The binder covered a mostly helical surface of an HPt domain-containing protein, where leucine, valine, alanine and tyrosine side chains lay among charged residues and serines.

Target sequence: MSTPTPPPTHSNQPPAAARPCLDPIALERLRELDPSGQNKLIERVLAAYLKSLDRLLPELAQARGEQLDLQVVRHVSHTLKSSSASLGALDLAERCAEIETRARNQQAEGMEALLDAMLDDIQQVRLALTALAPTTP

Starting binder, an 84-residue minibinder: SIEELLERLKRLLRRLFDLLFEILENGEEPDEEAYELYEAVKELFEELAKLIDSSSEEITRRFDTYYAAFVLIFKDFEDELEAR

A model of the two together, with the target as the first chain:
């Protein structure tokens, strides 16, 4: 019984990838495109992204199930990967990239679980975007 | 030079967004200048896309952010034009 036991305690092992739901560095990159804030670019990008979710999630829901349509899964994940990166939703973007790669390679094993995880990530992003609404002083 | 292309892209995107939002705000229609600027931005994205696979992660993330903003905002611009 020579197991170098993985520690059950947390004294130096949370993955270094514990990231905020929305990466503030990506939001700063958006600010570079509207540095005065005059165009409210960040707010416009957020609104357009939410519209994109409203269009894409029904397509995904119809593609899931017994006759999993990997072409639709590939399309949705590809589209969400790009737009998620613009908002700094890096965990969601990485999940979308993994799903896209598996769909491109026609690998359906475990896809429903990955898609469930993507939907959870999307919900966390929606909550974070709502928290970014302009605060009233 | 990929950094120079990204900086040029940033400048062109600022100009494009200023123009698109001014068009919407004034109730105008896009003119030839708007379409030419859009095409110049699109061509620069295409040029950068050929180079991005050999670049750092930071450059790739900046490219992805600018591209997603470009696609999302232009789609929203087209939708708003159609809605009026």
């Amino acid at each position: 019984m020579s197991t170098p036991t993985p520690p059950p305690t947390h004294s130096n092992q949370p993955p270094a990838a514990a990231r905020p739901c929305l990466d503030p560095i990506a939001l700063e990159r958006l600010r570079e495109l509207d540095p005065s804030g005059q165009n409210k670019l960040i707010e416009r990008v957020l609104a357009a992204y939410l519209k994109s979710l409203d269009r894409l999630l029904p397509e995904l829901a119809q593609a899931r199930g017994e006759q999993l349509d990997l072409q639709v899964v590939r399309h949705v994940s590809h589209t969400l990967k790009s737009s998620s990166a613009s908002l700094g939703a890096l965990d969601l973007a990485e999940r979308c990239a993994e799903i896209e790669t598996r769909a491109r390679n026609q690998q359906a094993e475990g896809m429903e679980a990955l898609l469930d995880a993507m939907l959870d990530d999307i919900q966390q992003v929606r909550l974070a975007l709502t928290a970014l609404a302009p605060t009233t002083p | 030079s990929i950094e120079e292309l990204l900086e040029r892209l940033k400048r062109l995107l600022r100009r494009l967004f200023d123009l698109l939002f001014e068009i919407l705000e004034n109730g105008e229609e896009p003119d030839e200048e708007a379409y030419e600027l859009y095409e110049a931005v699109k061509e620069l994205f295409e040029e950068l896309a050929k180079l991005i696979d050999s670049s750092s992660e930071e450059i790739t993330r900046r490219f992805d952010t600018y591209y997603a903003a470009f696609v999302l905002i232009f789609k929203d611009f087209e939708d708003e034009l159609e809605a009026r």

The binder met this surface with its first and third helices. Every structure and effect described here was computed, and binding was never measured. Each variant carried one substitution and was compared with the incumbent, the best design up to that point.

## Variant 1: F21N

Binder F21, in helix 1, lay against target N39, L41 and R44. With asparagine there, predicted affinity fell. N21 reached only R44, probably because a small polar side chain could not cover L41 as the ring had.

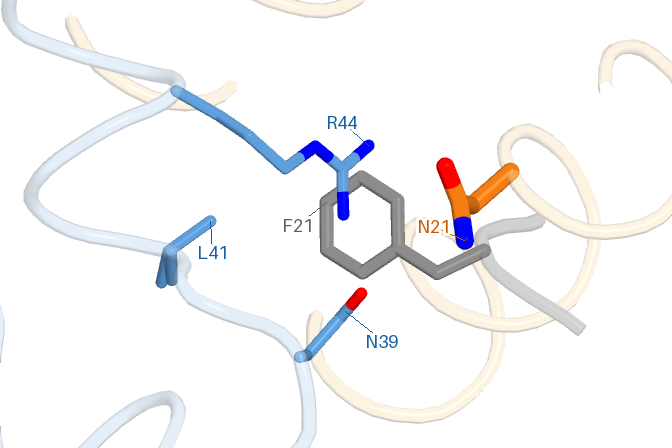
F21N beside target N39, L41 and R44, with the old side chain gray, the new one orange and target residues blue. Each close-up shows one of several predicted models, with close polar atoms joined by dashes; the discussion ignores those that don't recur across predictions.

## Variant 2: S1G

S1, at the binder's N-terminus, had no lasting contact with the target. Predicted binding was unchanged by glycine, which also stayed clear of the interface.

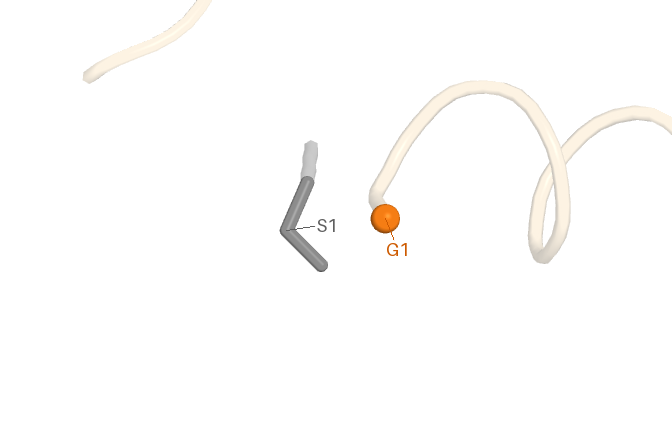
S1G, with no target residue near enough to draw.

## Variant 3: D79E

D79, in binder helix 3, only grazed target R55. The substitution was predicted to be neutral. The longer glutamate formed salt bridges with target K51 and R55, but such pairs may gain little when they must compete with water.

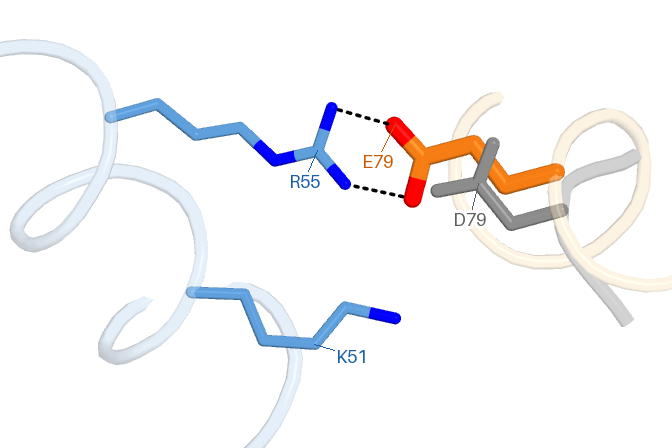
D79E with target K51 and R55.

## Variant 4: R62L

Binder R62, in helix 3, paired with target E32 while resting against the like-charged R29. The leucine variant ranked level with the incumbent. L62 still touched R29, but the E32 salt bridge disappeared, as did the one between binder E58 and R29. Relief of repulsion may have offset those losses.

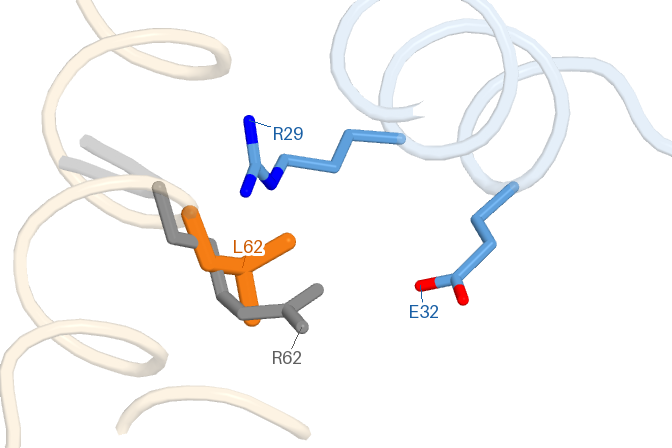
R62L with target R29 and E32.

## Variant 5: E58Q

E58, in binder helix 3, formed a salt bridge with target R29. Removing its charge left predicted affinity about the same. Q58 hardly reached R29, and binder R62 lost its pairing with target E32, suggesting that neither bridge was essential.

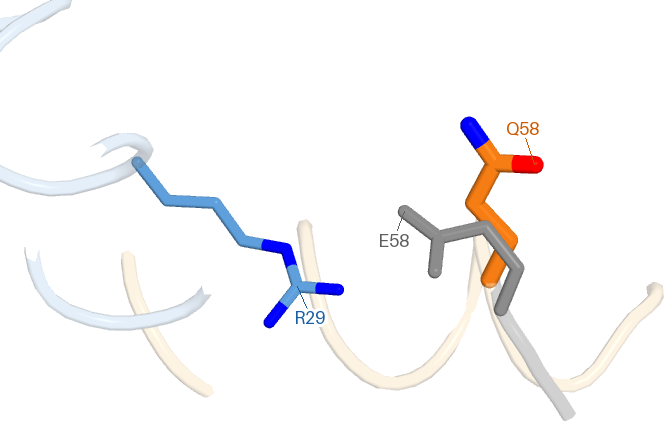
E58Q with target R29.

## Variant 6: L72E

Binder L72, midway along the contact face of helix 3, sat against target A48 and Y49. Glutamate was expected to reduce affinity. E72 touched V45 and A48 but left Y49, and binder F21 came away from target L41 and R44. A carboxylate was probably costly to bury on this nonpolar patch.

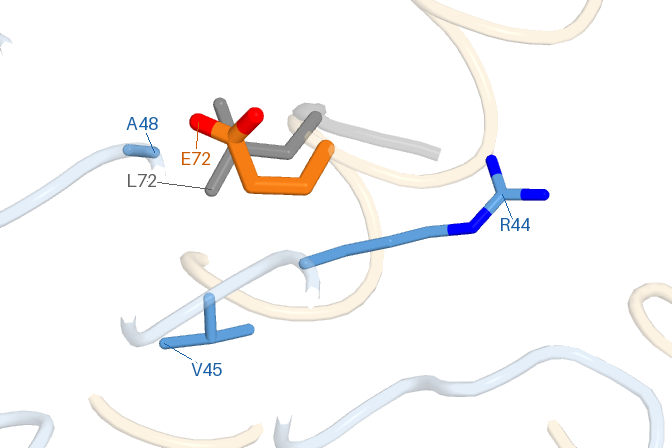
L72E with target R44, V45 and A48, the old binder superimposed on the new pose.

## Variant 7: D76R

D76, a turn further along binder helix 3, made a salt bridge with target K51. The charge reversal ranked lower. R76 placed a positive charge beside K51, a likely source of repulsion, and a new bridge from binder E25 to target R44 did not appear to compensate.

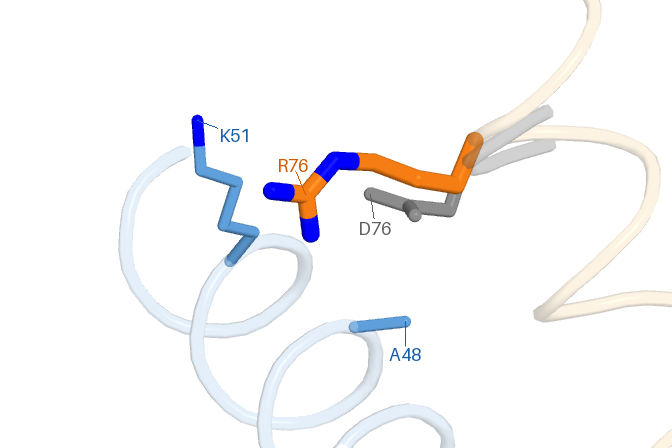
D76R with target A48 and K51.

## Variant 8: T65I

Binder T65, in helix 3, contacted target R29, L30 and S86. Isoleucine made no clear difference to predicted binding. I65 kept R29 and L30 and added I25 and A26, but gave up S86, so the nonpolar gain may simply have balanced the loss.

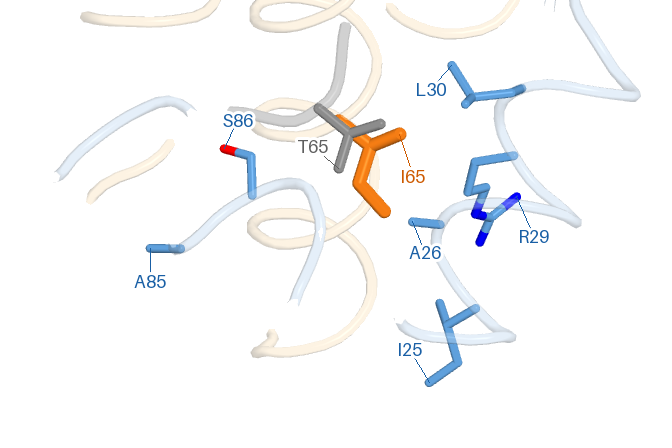
T65I with target I25, A26, R29, L30, A85 and S86.

## Variant 9: Y66W

Y66, in binder helix 3, hydrogen-bonded to target E32 and leaned on L33. With tryptophan, predicted affinity rose, and this variant became the incumbent. W66 lay against both E32 and L33 and hydrogen-bonded to the backbone of R29. The indole plausibly suited the site by combining a broad nonpolar face with an NH donor. Elsewhere, binder A69 met target V45 and binder E25 paired with target R44, while binder F17 lost contact with L33.

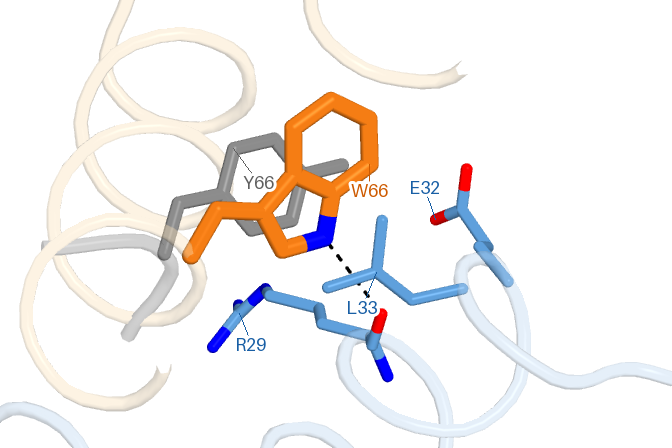
Y66W with target R29, E32 and L33.

## Variant 10: A68F

In the W66 incumbent, A68 of helix 3 lightly brushed target S86 and L87. Phenylalanine was predicted to be deleterious. F68 made fuller contact with S83, S86 and L87, so the contacts alone did not explain the result. The ring may have been too bulky for the gap.

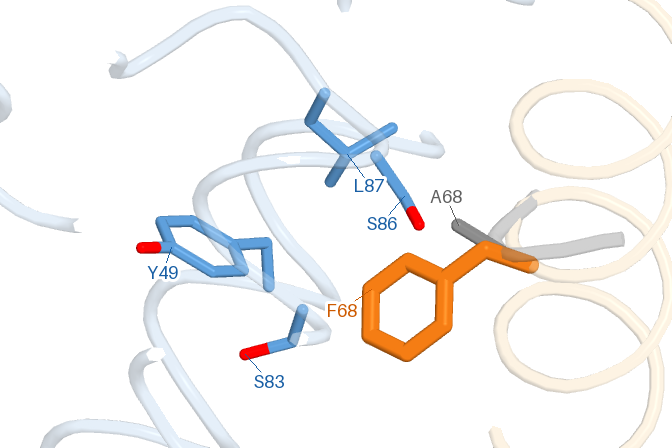
A68F with target Y49, S83, S86 and L87.

## Variant 11: E80S

Binder E80, near the end of helix 3, formed a salt bridge with target K51 in the incumbent. Predicted affinity held steady with serine. S80 made no persistent target contact, which suggested that this peripheral bridge was dispensable.

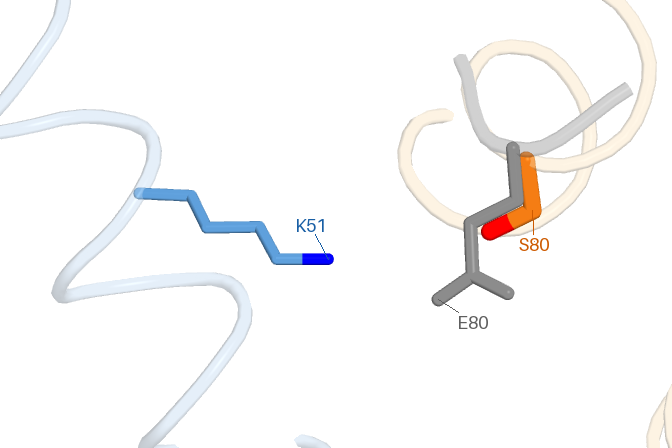
E80S with target K51.

## Variant 12: I73V

I73, in binder helix 3, nestled against target L41, R44 and V45. The valine variant ranked about the same. One methylene shorter, V73 only skimmed L41 and V45, so a snug fit here apparently mattered little.

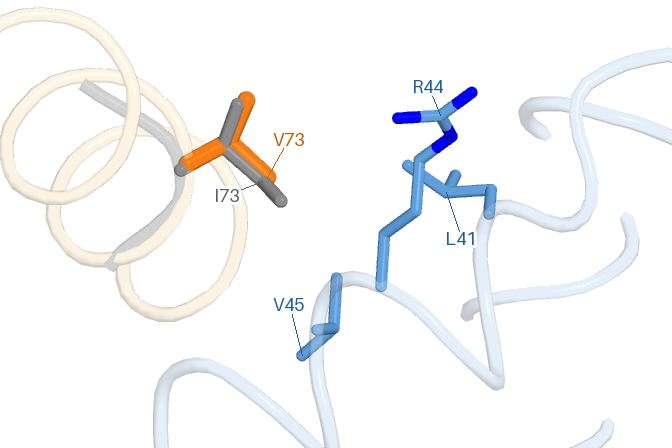
I73V with target L41, R44 and V45.

## Variant 13: L72Q

Binder L72 still rested on target A48 and Y49. Glutamine was expected to reduce affinity sharply. Q72 made only glancing contact with V45, A48, Y49 and S83, and binder A69 lost target V45. As glutamine is uncharged, the problem at this position seemed to extend beyond charge to the loss of hydrophobic packing.

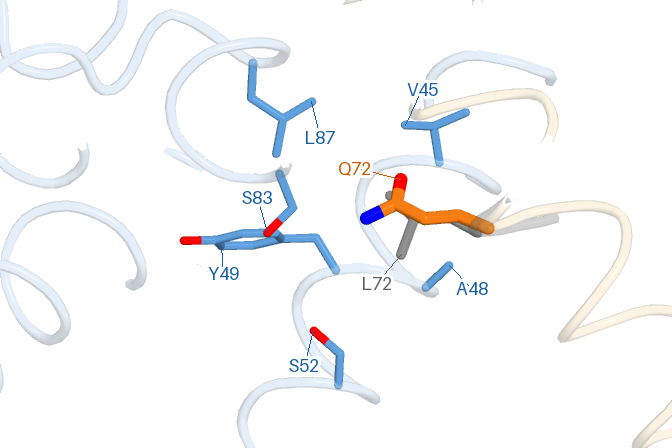
L72Q with target V45, A48, Y49, S52, S83 and L87.

## Variant 14: L13V

L13, in binder helix 1, touched target L33. Valine was predicted to be neutral. V13 kept that contact, so a smaller nonpolar side chain seemed sufficient. Nearby, binder K10 traded its contact with L33 for a salt bridge with target E32.

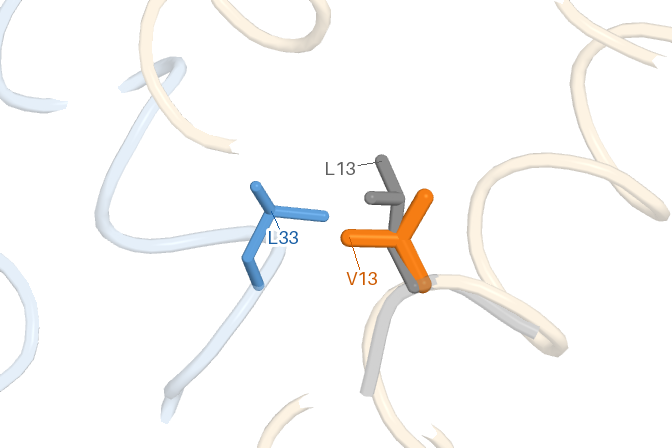
L13V with target L33.

## Variant 15: L72F

Phenylalanine replaced binder L72, the residue lying on target A48 and Y49. Predicted binding was improved, and the design carrying both W66 and F72 became the incumbent. F72 retained the leucine's partners and extended to S52, S83 and L87. The ring probably filled a hollow between target helices that leucine had only partly occupied.

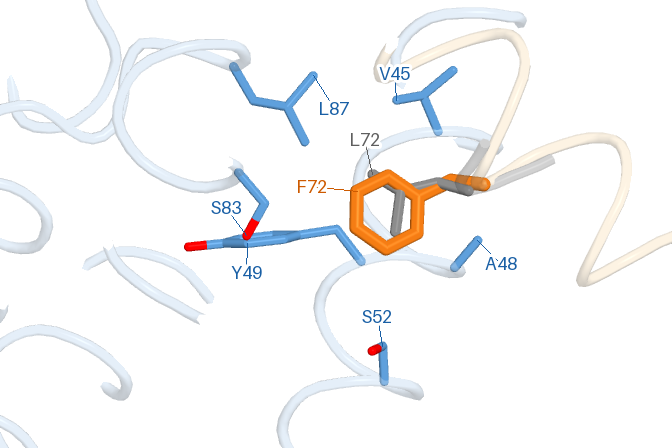
L72F with target V45, A48, Y49, S52, S83 and L87.

## Variant 16: A68F

With F72 in place, binder A68 sat against target L87. Phenylalanine at 68 ranked lower in this background too. F68 touched S83 and S86, while binder F72 lost target L87 and binder A69 lost target V45. The added bulk may have propped helix 3 away from the surface, which could also account for the earlier result.

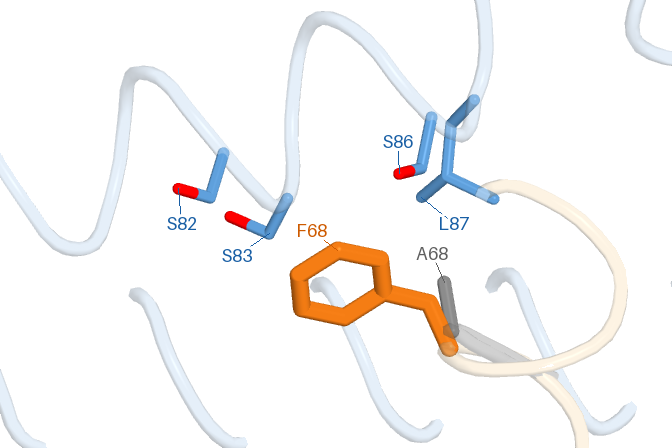
A68F with target S82, S83, S86 and L87.

## Variant 17: F72A

Binder F72 spanned target A48, Y49, S52, S83 and L87. On truncation to alanine, predicted affinity fell steeply. A72 scarcely reached A48, and binder A68, A69 and D76 lost their packing against target L87, V45 and A48, respectively. A large nonpolar side chain here appeared to seat the surrounding stretch of helix as well as fill its own site.

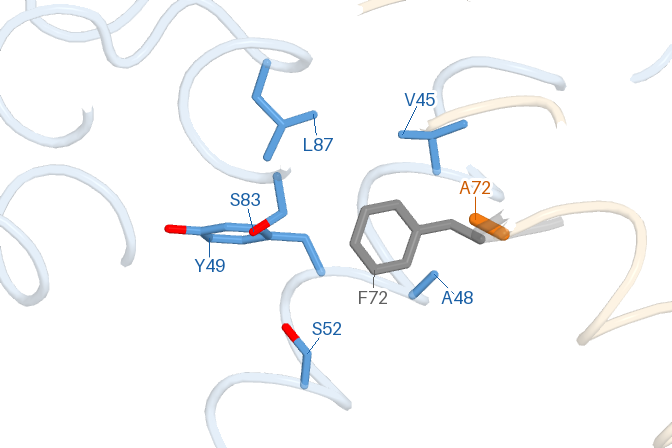
F72A with target V45, A48, Y49, S52, S83 and L87.

## Variant 18: D64Y

D64, in binder helix 3, made marginal contact with target S86. With tyrosine, predicted binding was reduced. Y64 was just as loosely associated with S86, and the contacts offered no explanation for the decline.

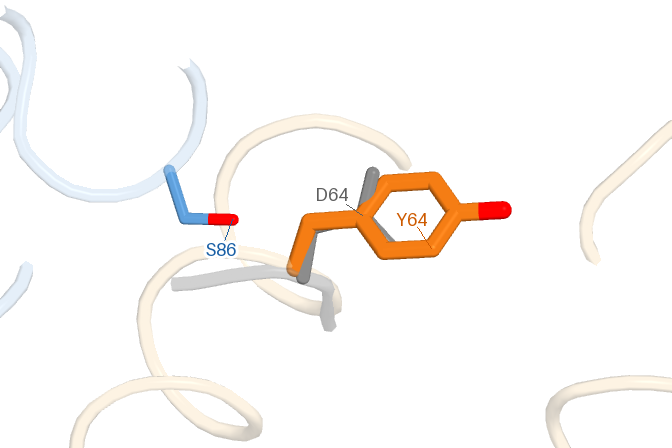
D64Y with target S86.

## What the predictions favored

The best design was variant 15, which carried Y66W and L72F. It ranked far higher than the starting binder, and its interface was predicted with confidence.

Final sequence: SIEELLERLKRLLRRLFDLLFEILENGEEPDEEAYELYEAVKELFEELAKLIDSSSEEITRRFDTWYAAFVFIFKDFEDELEAR

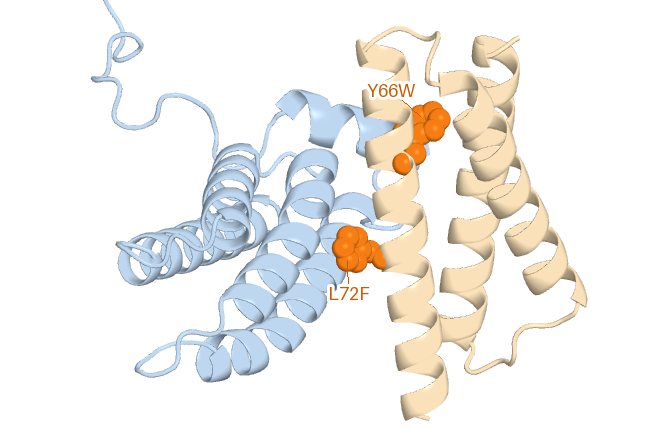
The final complex, with the target pale blue, the binder pale orange and the side chains that differ from the start as orange spheres.

The predictions favored large aromatic side chains at a few binder positions. Position 72 was the most sensitive of those tested and needed hydrophobic bulk over target A48 and Y49, with phenylalanine preferred to leucine. At 66, tryptophan was preferred to tyrosine, covering target E32 and L33 while hydrogen-bonding to the R29 backbone. At 21, phenylalanine against target L41 was preferred to asparagine. Binder R14, F17 and D18 also contacted the target but were never varied.

Aspartate was favored over arginine at binder 76, opposite target K51, whereas the charge changes at 58, 62 and 80 and the extra salt bridges from 79 had little predicted effect. Binder positions 13 and 73 tolerated valine, and 65 tolerated isoleucine.

The choices to avoid, by these predictions, were polar or very small residues at binder 72, a small polar residue at 21, a positive charge at 76, and aromatic rings at 64 or 68, where the original aspartate and alanine ranked higher.